# Designing a minibinder for a Pseudonocardia universal stress protein

The target, a universal stress protein from Pseudonocardia or possibly one domain of it: MSLPGTVVAGIDGSDLANEAARWAAAEAARHRCVLRLVRAYQLPPSSAPEASSLLWSHAHHQLWNAAHHARAVVPELAVEQAVVEGDPAEVLLREAAGARVLVVGTRGVGGFASLLVGSVGAALARQAPCPLVVVRGPVLSDAALRHTDRTRPVVVGVDGAPASEPALAFAFAEADAWAAPLVAVHAWLEHLEDPDALAELAELEEQERELLAERLAGWTGKYPGVRVSRELVHGPPARTLVARSAHARLVVVGSSGRGPVGRVLLGSTGRALLHHALAPVAVVRPDGPGAAPDRT

The starting binder: EIIKFKLSLDDDDDDDDDDFSVDISFSFDADKMTKSELRRMIRIALFLFRKYRKYAKNGNEDIYEFLYELKQLILILFKLRAKA

Predicted starting complex, target first:
Amino acid sequence: MSLPGTVVAGIDGSDLANEAARWAAAEAARHRCVLRLVRAYQLPPSSAPEASSLLWSHAHHQLWNAAHHARAVVPELAVEQAVVEGDPAEVLLREAAGARVLVVGTRGVGGFASLLVGSVGAALARQAPCPLVVVRGPVLSDAALRHTDRTRPVVVGVDGAPASEPALAFAFAEADAWAAPLVAVHAWLEHLEDPDALAELAELEEQERELLAERLAGWTGKYPGVRVSRELVHGPPARTLVARSAHARLVVVGSSGRGPVGRVLLGSTGRALLHHALAPVAVVRPDGPGAAPDRT
Amino acid sequence: EIIKFKLSLDDDDDDDDDDFSVDISFSFDADKMTKSELRRMIRIALFLFRKYRKYAKNGNEDIYEFLYELKQLILILFKLRAKA
């Protein structure tokens, strides 16, 4: 069980897991907390003792290597390592209880969408009790991860629903910790489909802009050091956020709060980001205190 | 096809002059609506959105949900009118 406020990173021995460890190290340093690296593995039921020993040694070496990558970014970081027997999704969900954030790597190529969605990452996105950060490819250099970059924002997607509040909370806390600007993006129209509706759409857009401003005002007051920009964009949410990810430090989205009763689903925007984003993606579920109840 | 929207808002803040309760139902047959009828419904929905957005300053999540659902109705009505 990880300590409260710990950054937990899931390690599977891949290059993407090492990238996740590097990102997680910088995250842990910014929040002044411990990094916990977790390697989950399963033994076949009839494993010979020699095979079990080899699997254990291999898992340990993978963790040791990931810890070296983490310490290359933050040499003095407190890093815990744990090899845990069990199903990877179950182990990581258990480790995520009370964690500040769970970080995993995954393949970032578009042609492998089924591997991403049908993997441990998909299970975590549906069920994680803390924010899930998915690292999809090479992250910034060690130096860039260590240094404040006031030009590379935290981007948060906002759809106007109450379920967006946990994602906003996480995004502001991250922007504050990284001394980074925050860009709140509300993309709500793909394109104008009815030219006779121009005045009506302009009215609705004005109301949406004012609503977004009111919603962000409370967070801006809580985090006065965070420079906030608002973008109300005509365009599909997925395409807009993927485009913004090219220059983002982190892209934050909520999970769908409108899925079936008792189940929070990763929406189409979140799935597109997991396949195409050019920065780490945080998926934040609405299950914390104050989350809006699911309507049926 | 009959489309039904039920929009409910209950602001029970005892310390606030803004206490109110609203229960609004929209029910219509999407296949039988004319452009004129849809235009009228859009106008009413936009009026309600403008009216109740003012209460959003209280940070009341019920108001945000009400406005979100009302926006979804407005967008559906735009789509139906474009096809009518």

The site is a largely acidic helix of the target, including Glu200, Glu208 and Glu214, with Leu204 and Leu211 offering hydrophobic surface. Beside it lie His186 on a strand and loops bearing Asp159 to Ala161, Trp188 and Asp194. Two binder helices face this site. Residues numbered up to 84 are the binder's, and all higher numbers are the target's.

All structures and binding effects here are predicted by computer, and none is measured in a laboratory. Each mutant is made from, and compared with, the template, the best design so far.

## 1. Phe49Pro and Arg53Lys

What do these two mutations in the first helix do?

Result: They are predicted to weaken binding greatly. Phe49 lies against Gln207, while Arg53 hydrogen-bonds to Gln207, pairs with Glu210 and touches Leu211. The mutant has no reliable placement on the target. Proline disrupts helices and is the likelier culprit, though it is not tested alone.

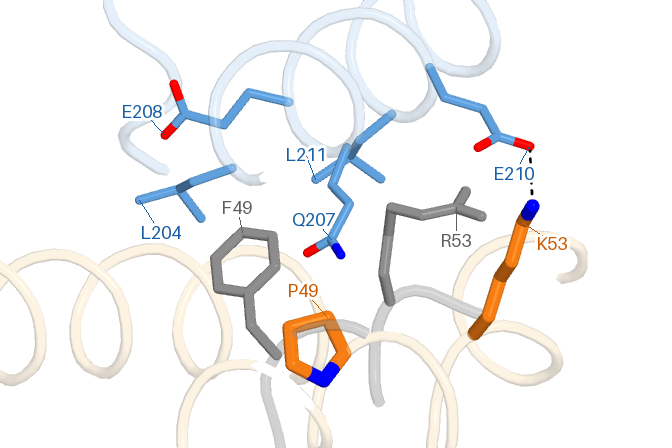
Phe49Pro and Arg53Lys near Gln207, Glu210 and Leu211, with old side chains gray, new ones orange and target residues blue. The close-ups each come from a single predicted structure, whose polar contacts are dashed; the text goes by what most predictions agree on, which may be fewer bonds.

## 2. Tyr68Gln

Can glutamine replace tyrosine in the second helix?

Result: Predicted binding becomes far weaker. Tyr68 rests on Gly160 and Ala161, and with glutamine the binder finds no dependable pose. A flat ring probably covers this exposed stretch of backbone better than a flexible polar chain.

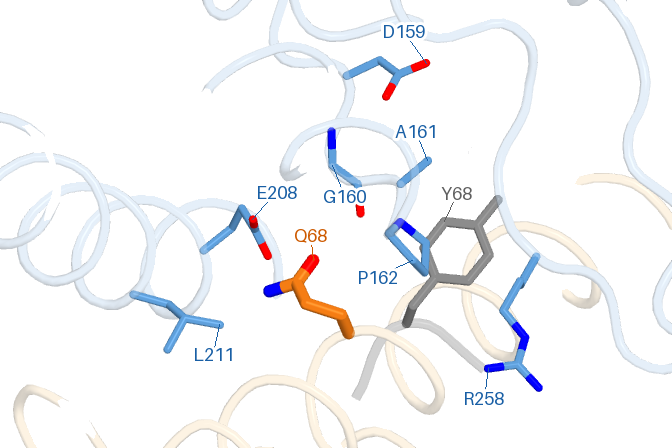
Tyr68Gln beside Asp159, Gly160, Ala161 and Pro162.

## 3. Lys71Arg

Does it matter which positive residue occupies position 71?

Result: Arginine is predicted to strengthen binding. Lys71 forms a salt bridge with Glu208. Arg71 keeps it, adds hydrogen bonds to His186 and the Asp159 backbone, and leans on Trp188. Its broad guanidinium group can serve several partners at once, which likely explains the gain. This mutant becomes the template.

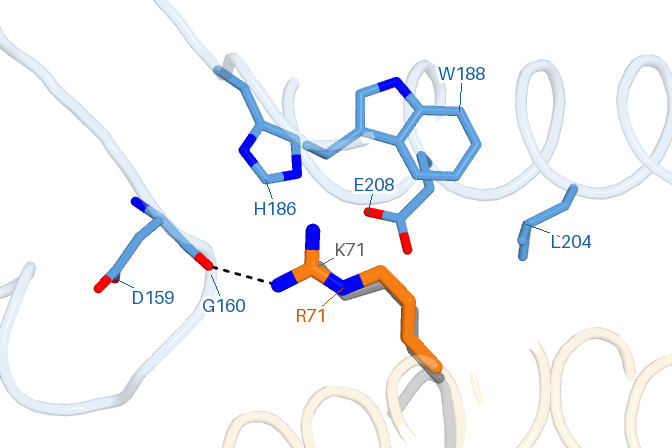
Lys71Arg among Asp159, His186, Trp188 and Glu208.

## 4. Arg53Phe and Glu65Phe

What follows from placing a phenylalanine in each helix?

Result: A large weakening of binding is predicted. In the template, Arg53 pairs with Glu210 and Glu214 and hydrogen-bonds to Gln207, while Glu65 touches Pro162. The mutant cannot be placed with confidence. Bulky rings may fit these polar surroundings poorly, but the two effects cannot be separated.

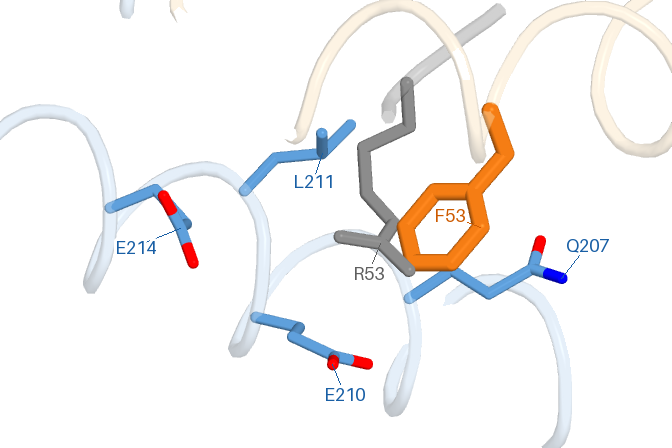
Arg53Phe near Gln207, Glu210, Leu211 and Glu214.

## 5. Glu61Asp and Tyr68Met

How does the second helix take a shorter acid and a methionine?

Result: The pair is predicted to weaken binding sharply. Glu61 normally meets Pro162 and Tyr68 covers Gly160 and Ala161, but no trustworthy pose remains. Together with mutant 2, this suggests that hydrophobicity alone cannot replace the ring, although Asp61 may contribute.

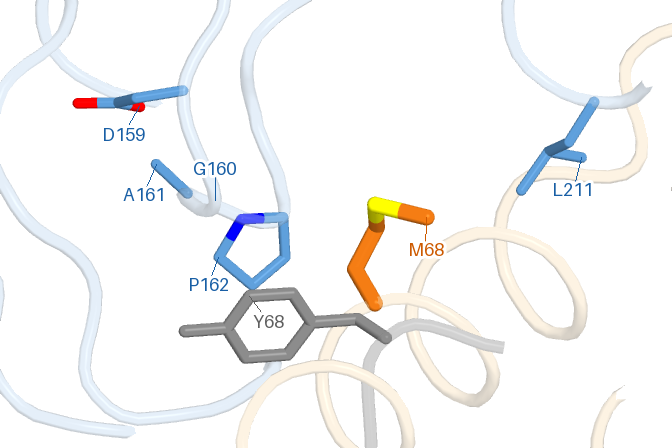
Tyr68Met beside Gly160, Ala161 and Pro162.

## 6. Ala56Gln

What does a longer side chain do in the loop between the helices?

Result: It is predicted to weaken binding. Ala56 only grazes Leu211 and Glu214, and Gln56 grazes just Glu214. Such faint contacts do not explain the loss.

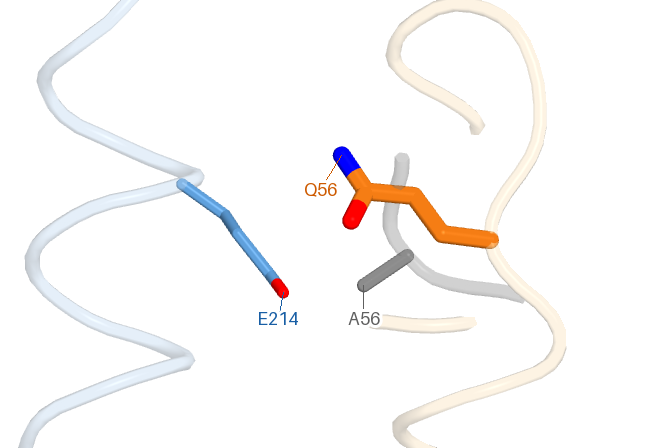
Ala56Gln near Glu214, with the old binder superimposed on the new pose.

## 7. Phe49Arg and Arg81Met

What if the first helix gains an arginine while the second loses one?

Result: Together the mutations are predicted to strengthen binding. Phe49 lies against Leu204 and Gln207, whereas Arg49 hydrogen-bonds to Gln207 and pairs with Glu208, a natural match for this acidic helix. Met81 trades the salt bridges of Arg81 with Asp194 and Glu200 for packing against Ala197.

Other contacts shift too. Lys35 now pairs with Asp194, Arg39 reaches Glu200 and the Asp196 backbone, and Arg53 lets go of Gln207. Neither mutation can take sole credit, and both enter the template.

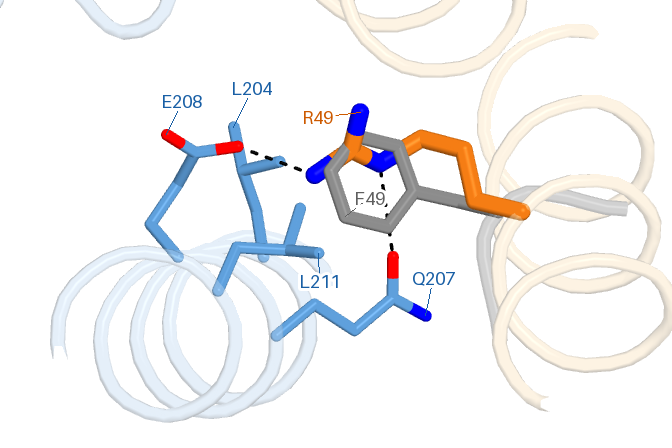
Phe49Arg near Leu204, Gln207 and Glu208.

## 8. Arg39Trp and Arg53Lys

How do tryptophan and lysine compare with two arginines of the first helix?

Result: Binding is predicted to weaken. Trp39 lies against Asp196, Ala197 and Glu200 but lacks the hydrogen bond from Arg39 to the Asp196 backbone. Arg43 loses its packing on Glu200, and Met81 leaves Ala197. Lys53 keeps the contacts with Leu211 and Glu214 and adds a salt bridge to Glu210, so suspicion falls mainly on the tryptophan.

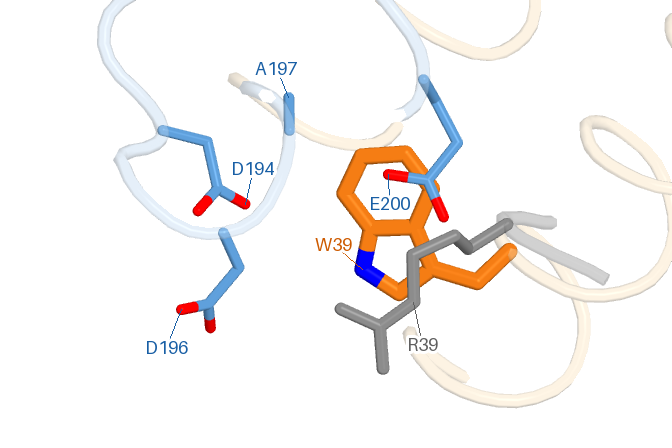
Arg39Trp near Asp196, Ala197 and Glu200.

## 9. Asn58Gln

What happens when this loop amide grows by one carbon?

Result: Predicted binding is essentially unchanged. Asn58 brushes Glu214, Arg215 and Gly218, while Gln58 settles against Gly218. That peripheral contact seems to add little, and the template keeps asparagine.

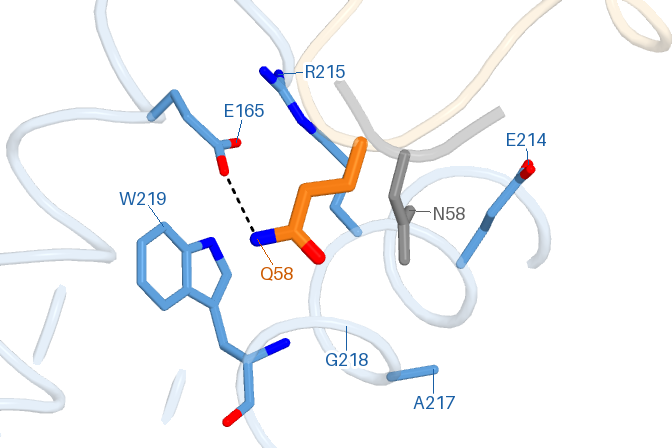
Asn58Gln near Glu214, Arg215 and Gly218.

## 10. Arg50Lys and Arg53Ala

What is the effect of replacing these neighbouring arginines?

Result: The mutant is predicted to bind about as well as the template, which stays. Arg50 pairs with Glu203 and Glu210, but Lys50 only skims Glu203 and Gln207. Ala53 gives up Leu211 and the salt bridge to Glu214. Elsewhere, Arg71 gains Leu204 and Tyr68 slips off Gly160. The lost salt bridges may be worth little because water competes for exposed charges.

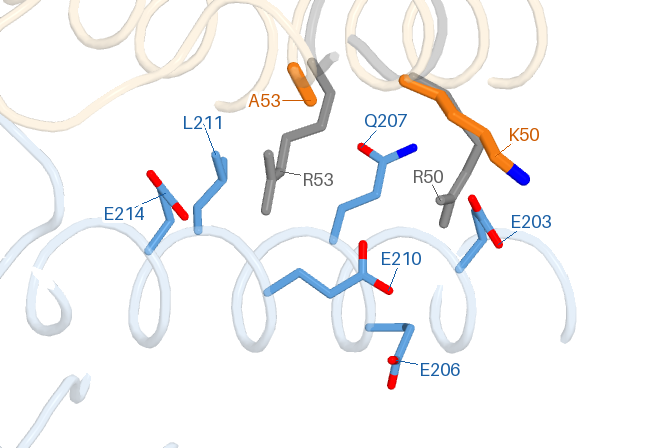
Arg50Lys and Arg53Ala facing Glu203, Gln207, Glu210 and Glu214.

## 11. Tyr68Arg and Arg71His

What if arginine moves to position 68 and histidine takes position 71?

Result: These mutations are predicted to weaken binding severely. Tyr68 spans Asp159 to Ala161, whereas Arg68 shifts to Ala161 and Pro162. The shorter His71 touches Leu204 and hydrogen-bonds to Glu208, but loses the salt bridge and the bonds to Asp159 and His186. Glu65 also leaves Pro162. Both mutations loosen contact with Asp159, so either could be responsible.

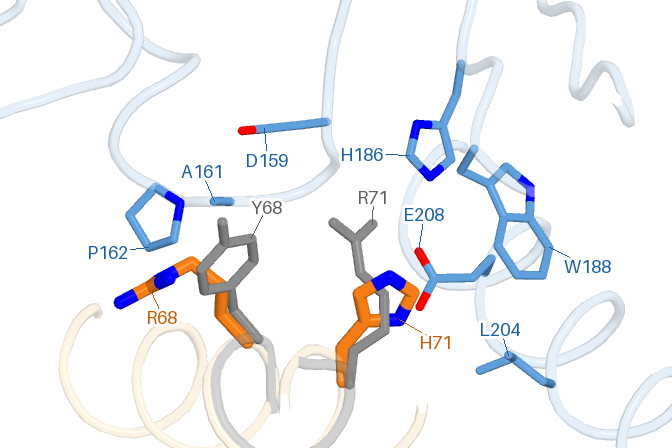
Tyr68Arg and Arg71His among Asp159, Ala161, His186 and Glu208.

## 12. Asn58Pro and Tyr64Trp

What comes of a proline in the loop and a larger ring in the second helix?

Result: Stronger binding is predicted. Tyr64 rests on Arg215, while Trp64 spreads across Leu211, Glu214 and Arg215, and Arg53 packs against Glu214 as well. Pro58 has only a glancing contact with Glu214, though it may stiffen the loop. The broader ring is a plausible cause, but the mutations arrive together. Both join the template.

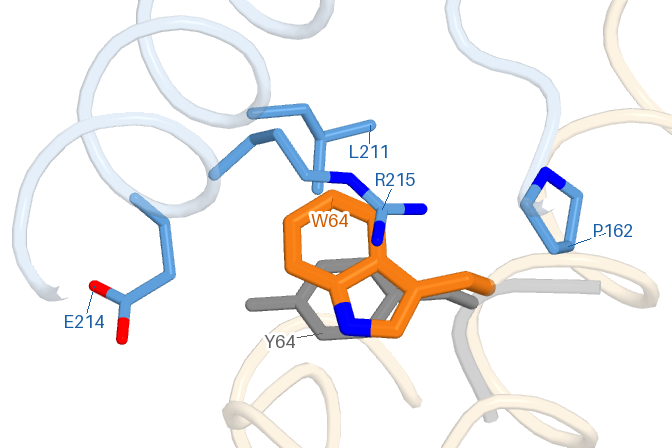
Tyr64Trp near Leu211, Glu214 and Arg215.

## 13. Trp64His

Can histidine do the work of tryptophan here?

Result: The swap is predicted to weaken binding. In place of the packing against Leu211, Glu214 and Arg215, His64 merely brushes Pro162 and Arg215. Arg53 no longer packs against Glu214, nor Glu61 against Pro162. Since Pro58 remains, this isolates position 64 and suggests that a large hydrophobic ring suits it.

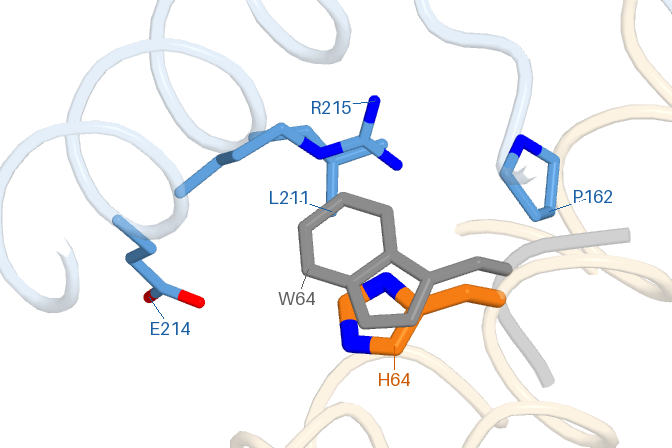
Trp64His near Pro162, Leu211, Glu214 and Arg215.

## 14. Phe26Tyr and Arg50Lys

What do these conservative mutations, in a strand and the first helix, change?

Result: They leave predicted binding about level, and neither is kept. Position 26 makes no lasting target contact with either ring. Lys50 again loses the salt bridges to Glu203 and Glu210, supporting the idea that they are dispensable.

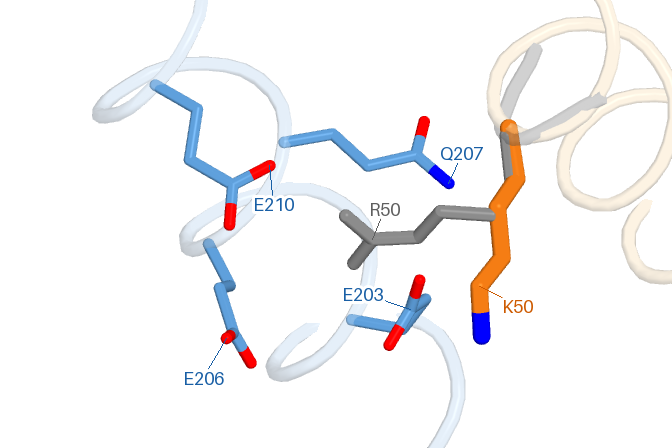
Arg50Lys near Glu203, Gln207 and Glu210.

## 15. Arg39Lys and Glu65Met

How does the binder respond to lysine at 39 and methionine at 65?

Result: No appreciable change in binding is predicted, so the template stands. Lys39 loses the salt bridge to Glu200 but still touches it and keeps the hydrogen bond to the Asp196 backbone, which Trp39 lacks. Met65 exchanges a salt bridge with Arg258 for packing against Pro162, and Lys79 gains contact with Leu192. Neither lost salt bridge appears essential.

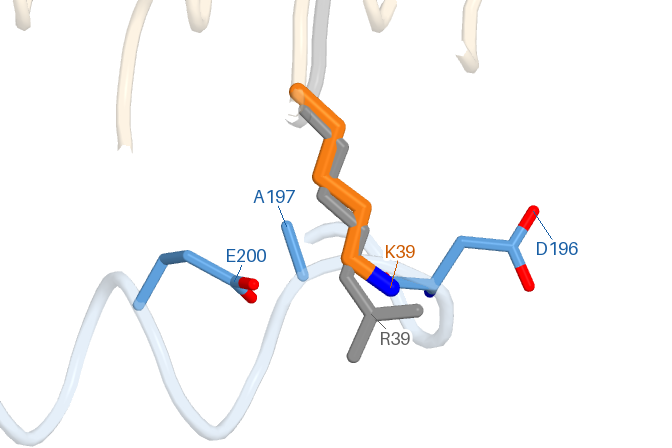
Arg39Lys near Asp196, Ala197 and Glu200.

## What this target wants from a binder

The best design overall is mutant 12: EIIKFKLSLDDDDDDDDDDFSVDISFSFDADKMTKSELRRMIRIALFLRRKYRKYAKPGNEDIWEFLYELRQLILILFKLMAKA

It carries Phe49Arg, Asn58Pro, Tyr64Trp, Lys71Arg and Arg81Met, and is predicted to bind far more strongly than the starting binder, with a confidently modelled interface.

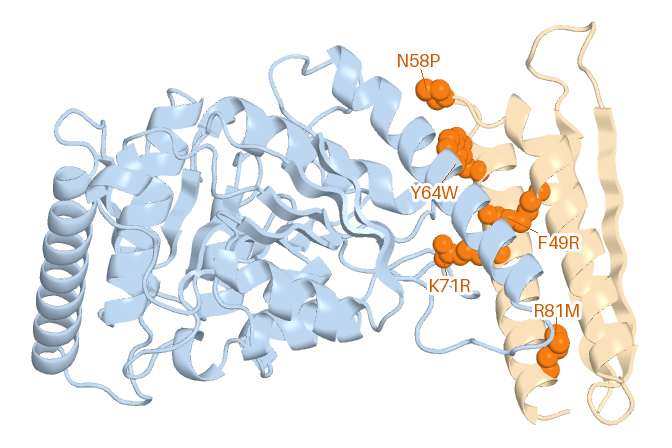
The final complex, with the target pale blue, the binder pale orange and side chains that differ from the start as orange spheres.

The predictions favor a second helix with tyrosine at 68 over Gly160 and Ala161, tryptophan at 64 across Leu211 and Arg215, and arginine at 71 linking Asp159, His186 and Glu208. Leu67, Ile74 and Phe78 supply further hydrophobic packing, though no mutant tests them.

On the first helix, they favor positive side chains facing the target's acids: Arg49 toward Gln207 and Glu208, supported only in combination with Met81, and arginine or lysine at 39, reaching the Asp196 backbone. The salt bridges at 50, 53 and 65 appear more negotiable.

They argue against replacing Tyr68, shrinking the ring at 64 to histidine or placing glutamine at 56. On the less certain evidence of paired mutations, they also disfavor proline within the first helix, histidine at 71 and bulky rings at 39, 53 or 65.